# Mutating a nanobody against a PaaI family thioesterase

Target, a PaaI family thioesterase from Cellvibrionales: MMNPESFNKDDQDNLPGLLGIKVLEVGKSRLVAKLDVTRKHMAINGYLHAGSVISLADSSAGYGCMANLPEDATGFTTIEIKSNLLGTVTKGTVRCVASCIHSGRTTQIWECEVISEDSKKMLAKFSCTQLILYR

Starting nanobody, numbered sequentially rather than by an antibody scheme: EVQLVESGGGLVQPGGSLRLSCTTSTSLDSLDVVGWYRQAPGKQRELVASINKRGDAAYADSMKGRFTISRDNARNTVFLEMNNLTTEDTAVYYCNAIRGEGSTTWLLYWGQGTQVTVSS

A model of the two together, with the target as the first chain:
């Protein structure tokens, strides 16, 4: 099983690292990540940019899929994402819990709940579909 | 298709050392991450160490200080140096590589594994 340190180190110089996304837990059908909000995560109106939230969720789901590929699979590609933006914050820590809600031979569906740690408010519901690749 | 071939496994006494090699059929610069995993009998496969194309290494907590991962681009080879081995390190060691294609696709390759046995 891949662990949080490997995901965090591998992406530290890429977009997840730029945004400060950190994987906290890697499980069989679940992955937990966070980011600590800074000014660089904000949109011009002073609220958390939707792209910061989506990037956290997409990274979490991708890491989850990578860690939970079928034994004979050679990879995956993300073919659809959708996010409903339900709240926002101006500071603090944002947590994402990615859960695999469907794991078939050719597709996985991951859902993410993005939550403010401080207020416990839901900021987004995110879903994605990964196509599982074989030789 | 990327092929990964492990070598360097074998029988070693407790306290001993081994160096594993993973030779890739393509340039290491084309692989985003190369890593070592191990699987002991009755256990799940677990990360030992990984190294990305920039040379950043990551280690499982139990391997820190005893194991070192490194890469040699000229030989298309990633090494795992294992020191102070114990019977708990007995496992099949697998090389793994991760390669992204485009913005949404990730491919994973596995070697066949090499047996490491630590016993007196």
């Amino acid at each position: 099983m891949m662990n949080p340190e490997s995901f965090n180190k591998d992406d530290q110089d890429n977009l997840p690292g730029l945004l400060g996304i950190k994987v906290l837990e890697v499980g069989k059908s679940r992955l937990v990540a966070k980011l600590d909000v800074t000014r660089k995560h904000m949109a011009i109106n002073g609220y958390l940019h939707a792209g910061s939230v989506i990037s956290l969720a997409d990274s979490s789901a991708g890491y989850g899929c990578m860690a939970n590929l079928p034994e004979d699979a050679t990879g995956f590609t993300t073919i659809e994402i959708k996010s409903n933006l339900l709240g926002t914050v101006t500071k603090g820590t944002v947590r994402c819990v990615a859960s695999c809600i469907h794991s078939g031979r050719t597709t996985q569906i991951w859902e993410c709940e993005v939550i403010s740690e401080d207020s416990k408010k839901m900021l987004a519901k995110f879903s994605c579909t990964q196509l599982i690749l074989y030789r | 298709e990327v092929q990964l071939v492990e070598s360097g496994g074998g029988l070693v006494q407790p306290g001993g050392s081994l160096r594993l090699s993973c030779t890739t059929s393509t340039s290491l610069d084309s692989l985003d991450v190369v890593g070592w995993y191990r699987q002991a009998p009755g256990k799940q496969r677990e990360l030992v160490a990984s190294i990305n194309k920039r040379g950043d290494a990551a280690y499982a907590d139990s391997m820190k200080g005893r194991f070192t991962i490194s890469r040699d681009n000229a030989r298309n080879t990633v090494f795992l140096e294992m020191n102070n081995l114990t019977t708990e390190d007995t496992a099949v060691y697998y090389c793994n590589a991760i390669r992204g294609e485009g913005s949404t696709t990730w491919l994973l390759y596995w070697g066949q594994g090499t047996q490491v046995t630590v016993s007196s």

All structures and binding effects described here were computed, not measured in a laboratory.

1. Proline in place of the nanobody's Ser50 and leucine in place of Tyr59, both in CDR2, were predicted to be harmful. Ser50 had grazed target Ser6, and Tyr59 target Asn3 and Glu5. The variant could not be placed reliably, possibly because proline distorted the CDR2 backbone.

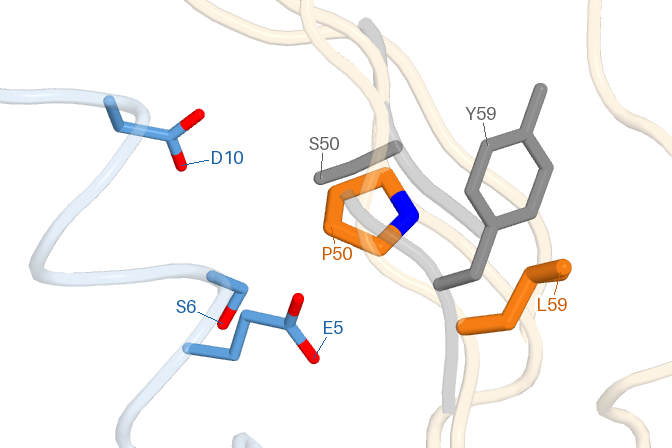
Pro50 and Leu59 are shown near target Glu5, Ser6 and Asp10, with old side chains gray, new ones orange and target residues blue. These views use one predicted model apiece and draw its polar contacts as dashes; a bond that most other predictions lack is treated as absent in the text.

2. Glycine in place of Asn52 and proline in place of Leu108 came out behind in the prediction. In CDR3, Leu108 had rested against target Leu69 and shared a backbone hydrogen bond with target Thr74. Proline lacks an amide hydrogen and suits strand pairing poorly, which may explain why no convincing complex emerged.

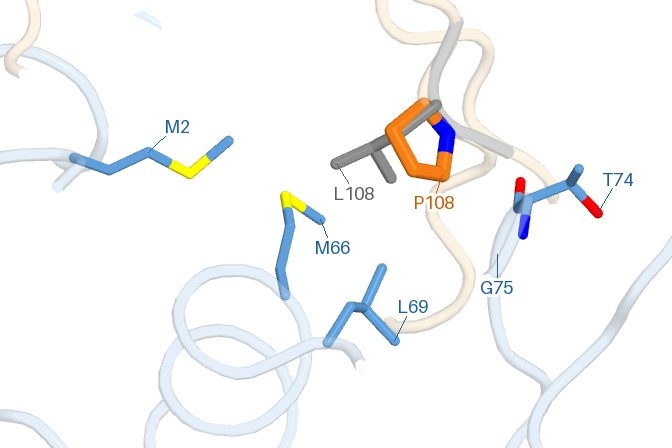
Pro108 is overlaid on the parent's pose near target Leu69 and Thr74.

3. Asparagine in place of Asp32 and tyrosine in place of Leu107 were predicted to be neutral and were not kept. Position 32, in CDR1, made no lasting contact either way. Tyr107 lay against target Thr74 and Leu133, which leucine had only brushed, but framework Lys64 lost its salt bridge to target Glu5.

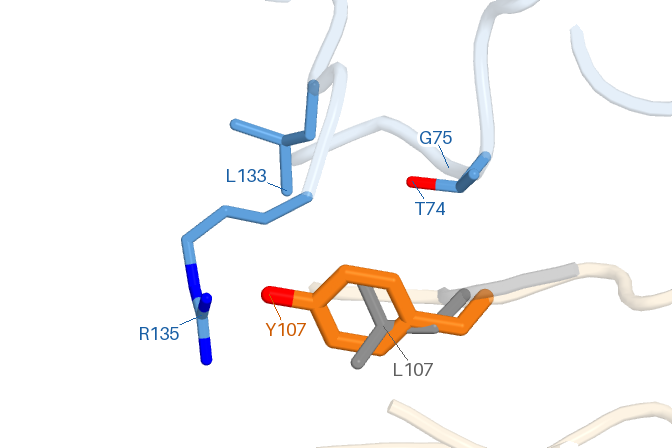
Tyr107 replaces leucine beside target Thr74 and Leu133.

4. Lysine in place of Val33 and asparagine in place of Trp106 were predicted to diminish binding. Val33 had sat against target Asp10, and Trp106 against target Met66 and Phe76. The variant's placement was uncertain, though a small polar amide seemed a poor match for that hydrophobic pair.

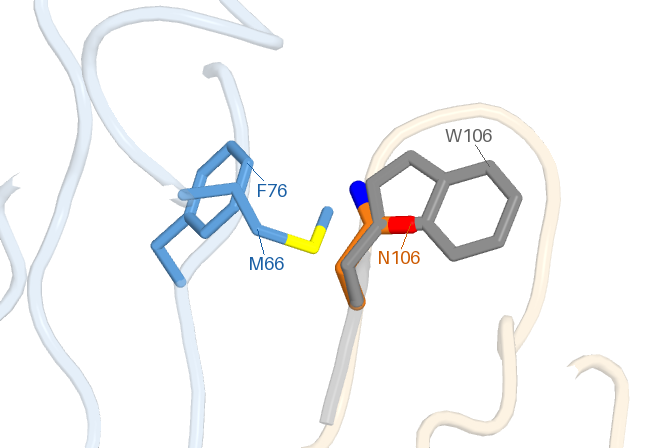
Asn106 replaces tryptophan near target Met66 and Phe76.

5. Glutamine in place of Arg54, with proline again in place of Leu108, was predicted to be deleterious. Neutral glutamine could not reproduce arginine's salt bridge to target Asp13. No dependable pose was found, however, and the proline alone might have been responsible.

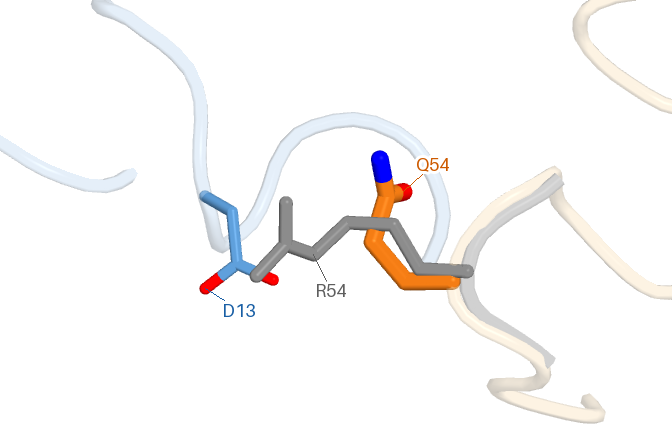
Gln54 is overlaid on the parent's pose near target Asp13.

6. The prediction put lysine in place of Ser50 and glutamine in place of Thr105 behind the parent sequence. Thr105 had nestled against target Thr77 and hydrogen-bonded to it. Either longer side chain may have fitted badly, but the modelled complex was too uncertain to tell.

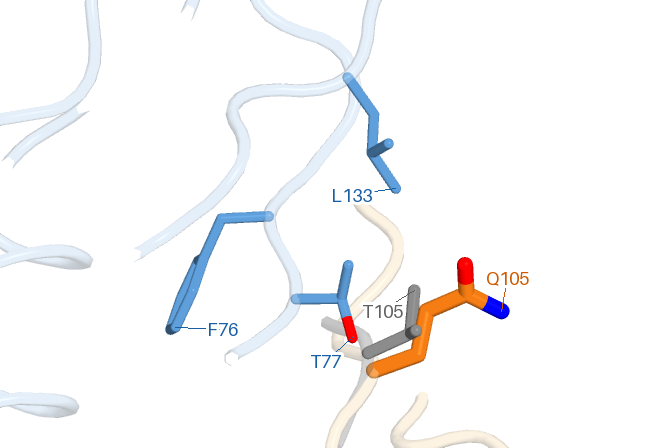
Gln105 replaces threonine near target Phe76, Thr77 and Leu133.

7. Tyrosine in place of Trp106 and histidine in place of Leu107 were predicted to boost binding, and this variant became the parent sequence. Tyr106 preserved the packing against target Met66 and Phe76 and the backbone bond to the latter, while His107 touched as lightly as leucine had. These local contacts did not explain the gain. Farther away, Asn52 gained a hydrogen bond to the backbone of target Asp10, and Asp56 settled against target Gln12.

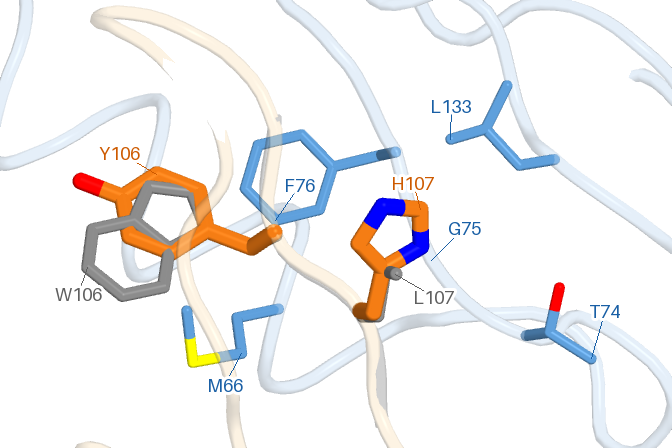
Tyr106 and His107 are shown with target Met66, Thr74, Phe76 and Leu133.

8. Arginine in place of Tyr59 and leucine in place of Tyr106 fell far behind in the prediction. Tyr59 had been peripheral, whereas Tyr106 had covered target Met66 and Phe76. Losing that ring was a plausible cause, but two mutations and no reliable pose left the question open.

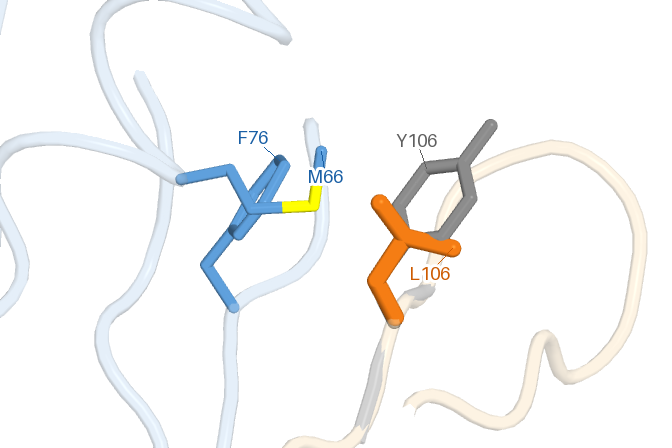
Leu106 replaces tyrosine near target Met66 and Phe76.

9. Valine in place of Ala57, leucine in place of Thr105 and isoleucine in place of Leu108 were predicted to be very harmful. Position 105 lost the hydroxyl that had bonded to target Thr77, and isoleucine's branching may have fitted target Met66 and Leu69 less well. No clear binding mode remained.

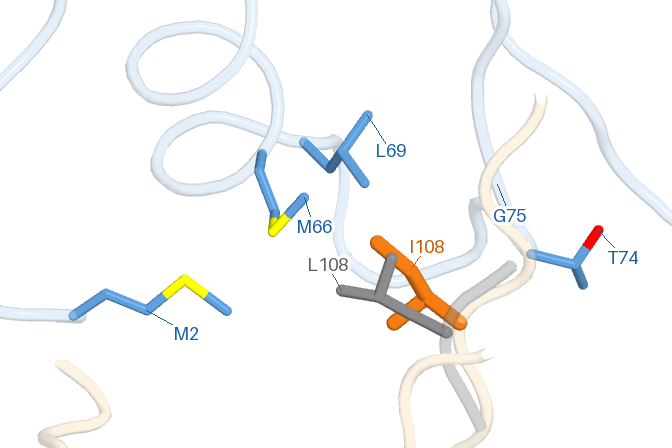
Ile108 replaces leucine near target Met66, Leu69 and Thr74.

10. Tyrosine in place of Thr104 and isoleucine in place of Tyr106 were predicted to diminish binding. Both positions kept their backbone bonds, and Ile106 still met target Met66 and Phe76. Tyr104, however, lost threonine's side-chain hydrogen bond to target Thr77 and its packing against target Thr78, suggesting that the small hydroxyl-bearing residue fitted better. The CDR2 contacts gained in variant 7 also disappeared.

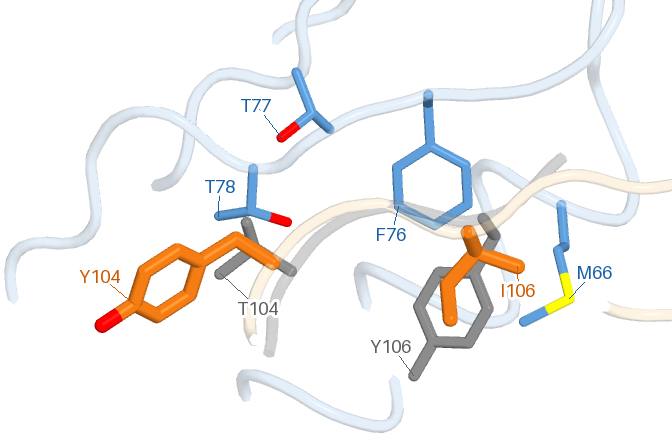
Tyr104 and Ile106 are shown with target Met66, Phe76, Thr77 and Thr78.

11. Glutamate in place of Ser50 and arginine in place of Asn52 were predicted to be strongly deleterious. In the parent sequence, Ser50 had hydrogen-bonded to target Asp10, and Asn52 to the backbone of target Lys9 and Asp10. The variant had no trustworthy pose, perhaps because glutamate repelled the aspartate or arginine crowded the site.

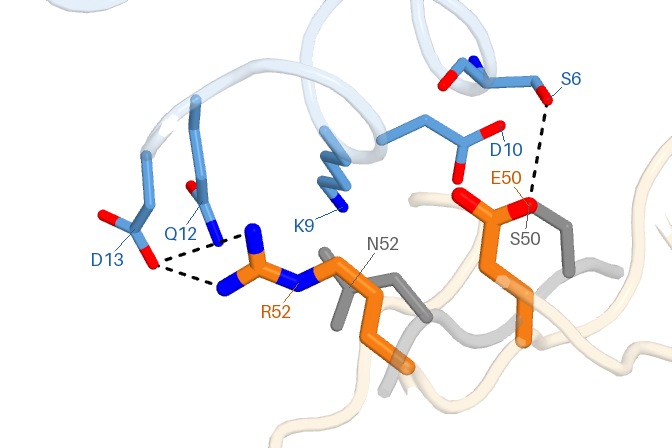
Glu50 and Arg52 appear near target Ser6, Lys9 and Asp10.

12. Threonine in place of Val33, with tryptophan back in place of Tyr106, came out behind in the prediction. Thr33 added a hydrogen bond to target Asp10, and Trp106 kept tyrosine's partners. Yet the CDR2 gains of variant 7 vanished again, along with a salt bridge from Glu1 to target Arg135. Tyrosine at 106 may have seated the whole nanobody better.

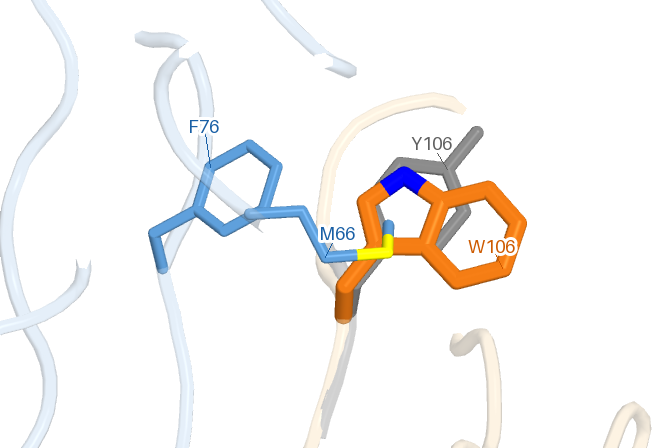
Trp106 replaces tyrosine beside target Met66 and Phe76.

13. Valine in place of Ser50, leucine in place of Ala57 and tryptophan in place of Tyr59 were predicted to diminish binding sharply. Valine could not supply serine's hydrogen bond to target Asp10, and the other mutations added bulk where contact had been slight. The variant could not be positioned with confidence.

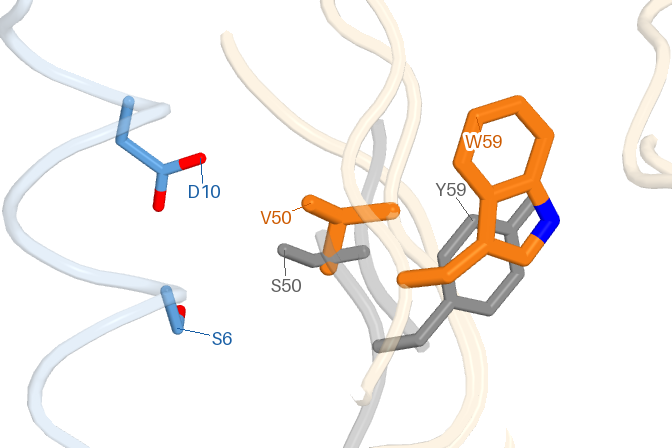
Val50 and Trp59 are drawn with target Ser6 and Asp10.

14. Phenylalanine in place of Thr104, valine in place of Thr105 and glutamate in place of Leu108 were predicted to be highly harmful. Both hydroxyls that had bonded to target Thr77 were removed, and a charge replaced the leucine facing hydrophobic target Met66 and Leu69. Any of these could explain the lack of a credible complex.

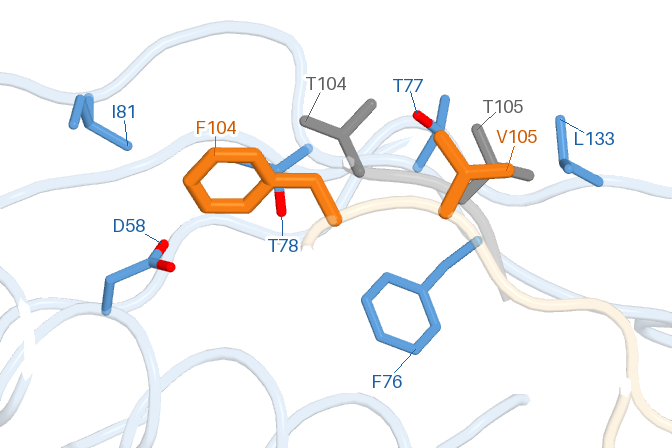
Phe104 and Val105 are overlaid on the parent's pose near target Thr77 and Thr78.

15. Valine in place of Asp56 and tryptophan in place of His107 came out ahead in the prediction and were carried forward. The broad indole lay against target Thr74 and Leu133, which histidine had hardly reached. Val56 gave up a hydrogen bond to target Gln12 but removed a negative charge near target Asp13, so either mutation could have helped. The nanobody also shifted, bringing framework Tyr37 and Leu47 onto the target helix around Ser6 while losing contacts with target Met1 and Asp10.

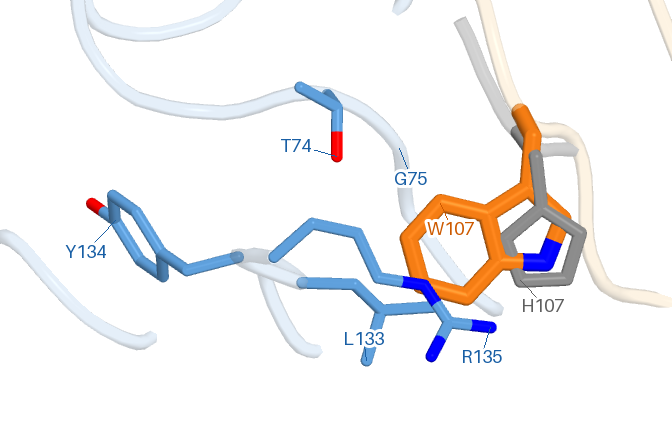
Trp107 replaces histidine near target Thr74, Leu133 and Arg135.

16. Aspartate in place of Val56, tryptophan in place of Tyr106 and tyrosine in place of Trp107 landed far behind in the prediction. Asp56 recovered its bond to target Gln12 but again sat near the like charge of target Asp13, and Ser50 lost its bond to target Asp10. Both aromatic positions kept their partners, so repulsion may have contributed, though the contacts did not fully explain so large a drop.

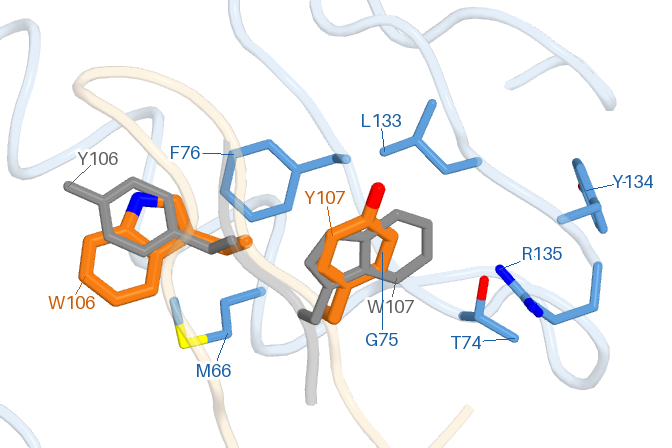
Trp106 and Tyr107 appear with target Met66, Thr74, Phe76 and Leu133.

17. Threonine in place of Ala57, tyrosine in place of Ala58 and phenylalanine in place of Leu108 were predicted to be beneficial and were kept. Thr57 only skimmed target Lys9. Where Ala58 had met just that lysine, Tyr58 also spread over target Asn3, Glu5 and Ser6, hydrogen-bonding to the asparagine. Phe108 retained leucine's contacts and added packing along target Thr74, Gly75 and Phe76, so both rings probably filled unused space. Val33 and Asn52 regained target Asp10 as Tyr37 and Leu47 left the helix.

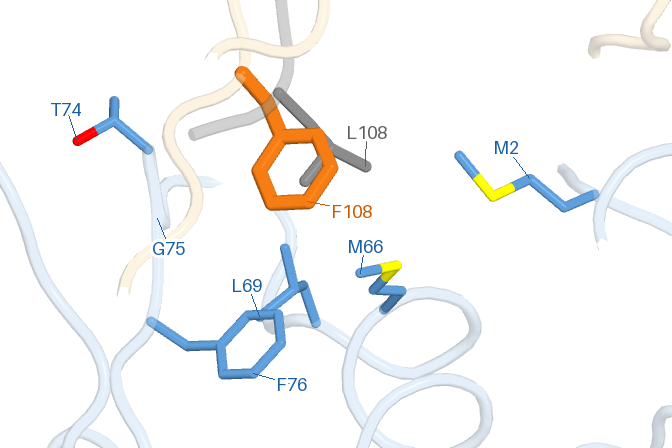
Phe108 replaces leucine among target Met66, Leu69, Thr74 and Phe76.

Variant 17 was the best overall, predicted to be far ahead of the starting nanobody: EVQLVESGGGLVQPGGSLRLSCTTSTSLDSLDVVGWYRQAPGKQRELVASINKRGVTYYADSMKGRFTISRDNARNTVFLEMNNLTTEDTAVYYCNAIRGEGSTTYWFYWGQGTQVTVSS

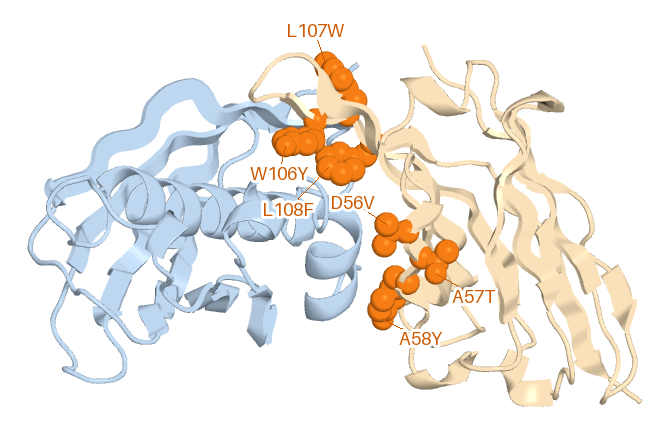
The final complex is shown with the target pale blue, the nanobody pale orange and side chains that differ from the start as orange spheres.

The predictions favored a CDR3 whose backbone paired with the target strand from Thr74 to Thr78. That loop did best with threonines at 104 and 105 bonding to target Thr77, followed by three aromatics: Tyr106 on target Met66 and Phe76, Trp107 on target Thr74 and Leu133, and Phe108 reaching target Met66 and Leu69. Near the target's N-terminal helix, the favored nanobody residues were a small Ser50, a hydrogen-bonding Asn52, an uncharged Val56 and a broad Tyr58, with Val33 against target Asp10 and Arg54 beside target Asp13.

The predictions disfavored variants with proline or a charge at 108, a nonaromatic residue at 106, a replacement for Ser50, Thr104 or Thr105, or an acid restored at 56. Because mutations always came in groups, each of these single-position preferences remained an inference.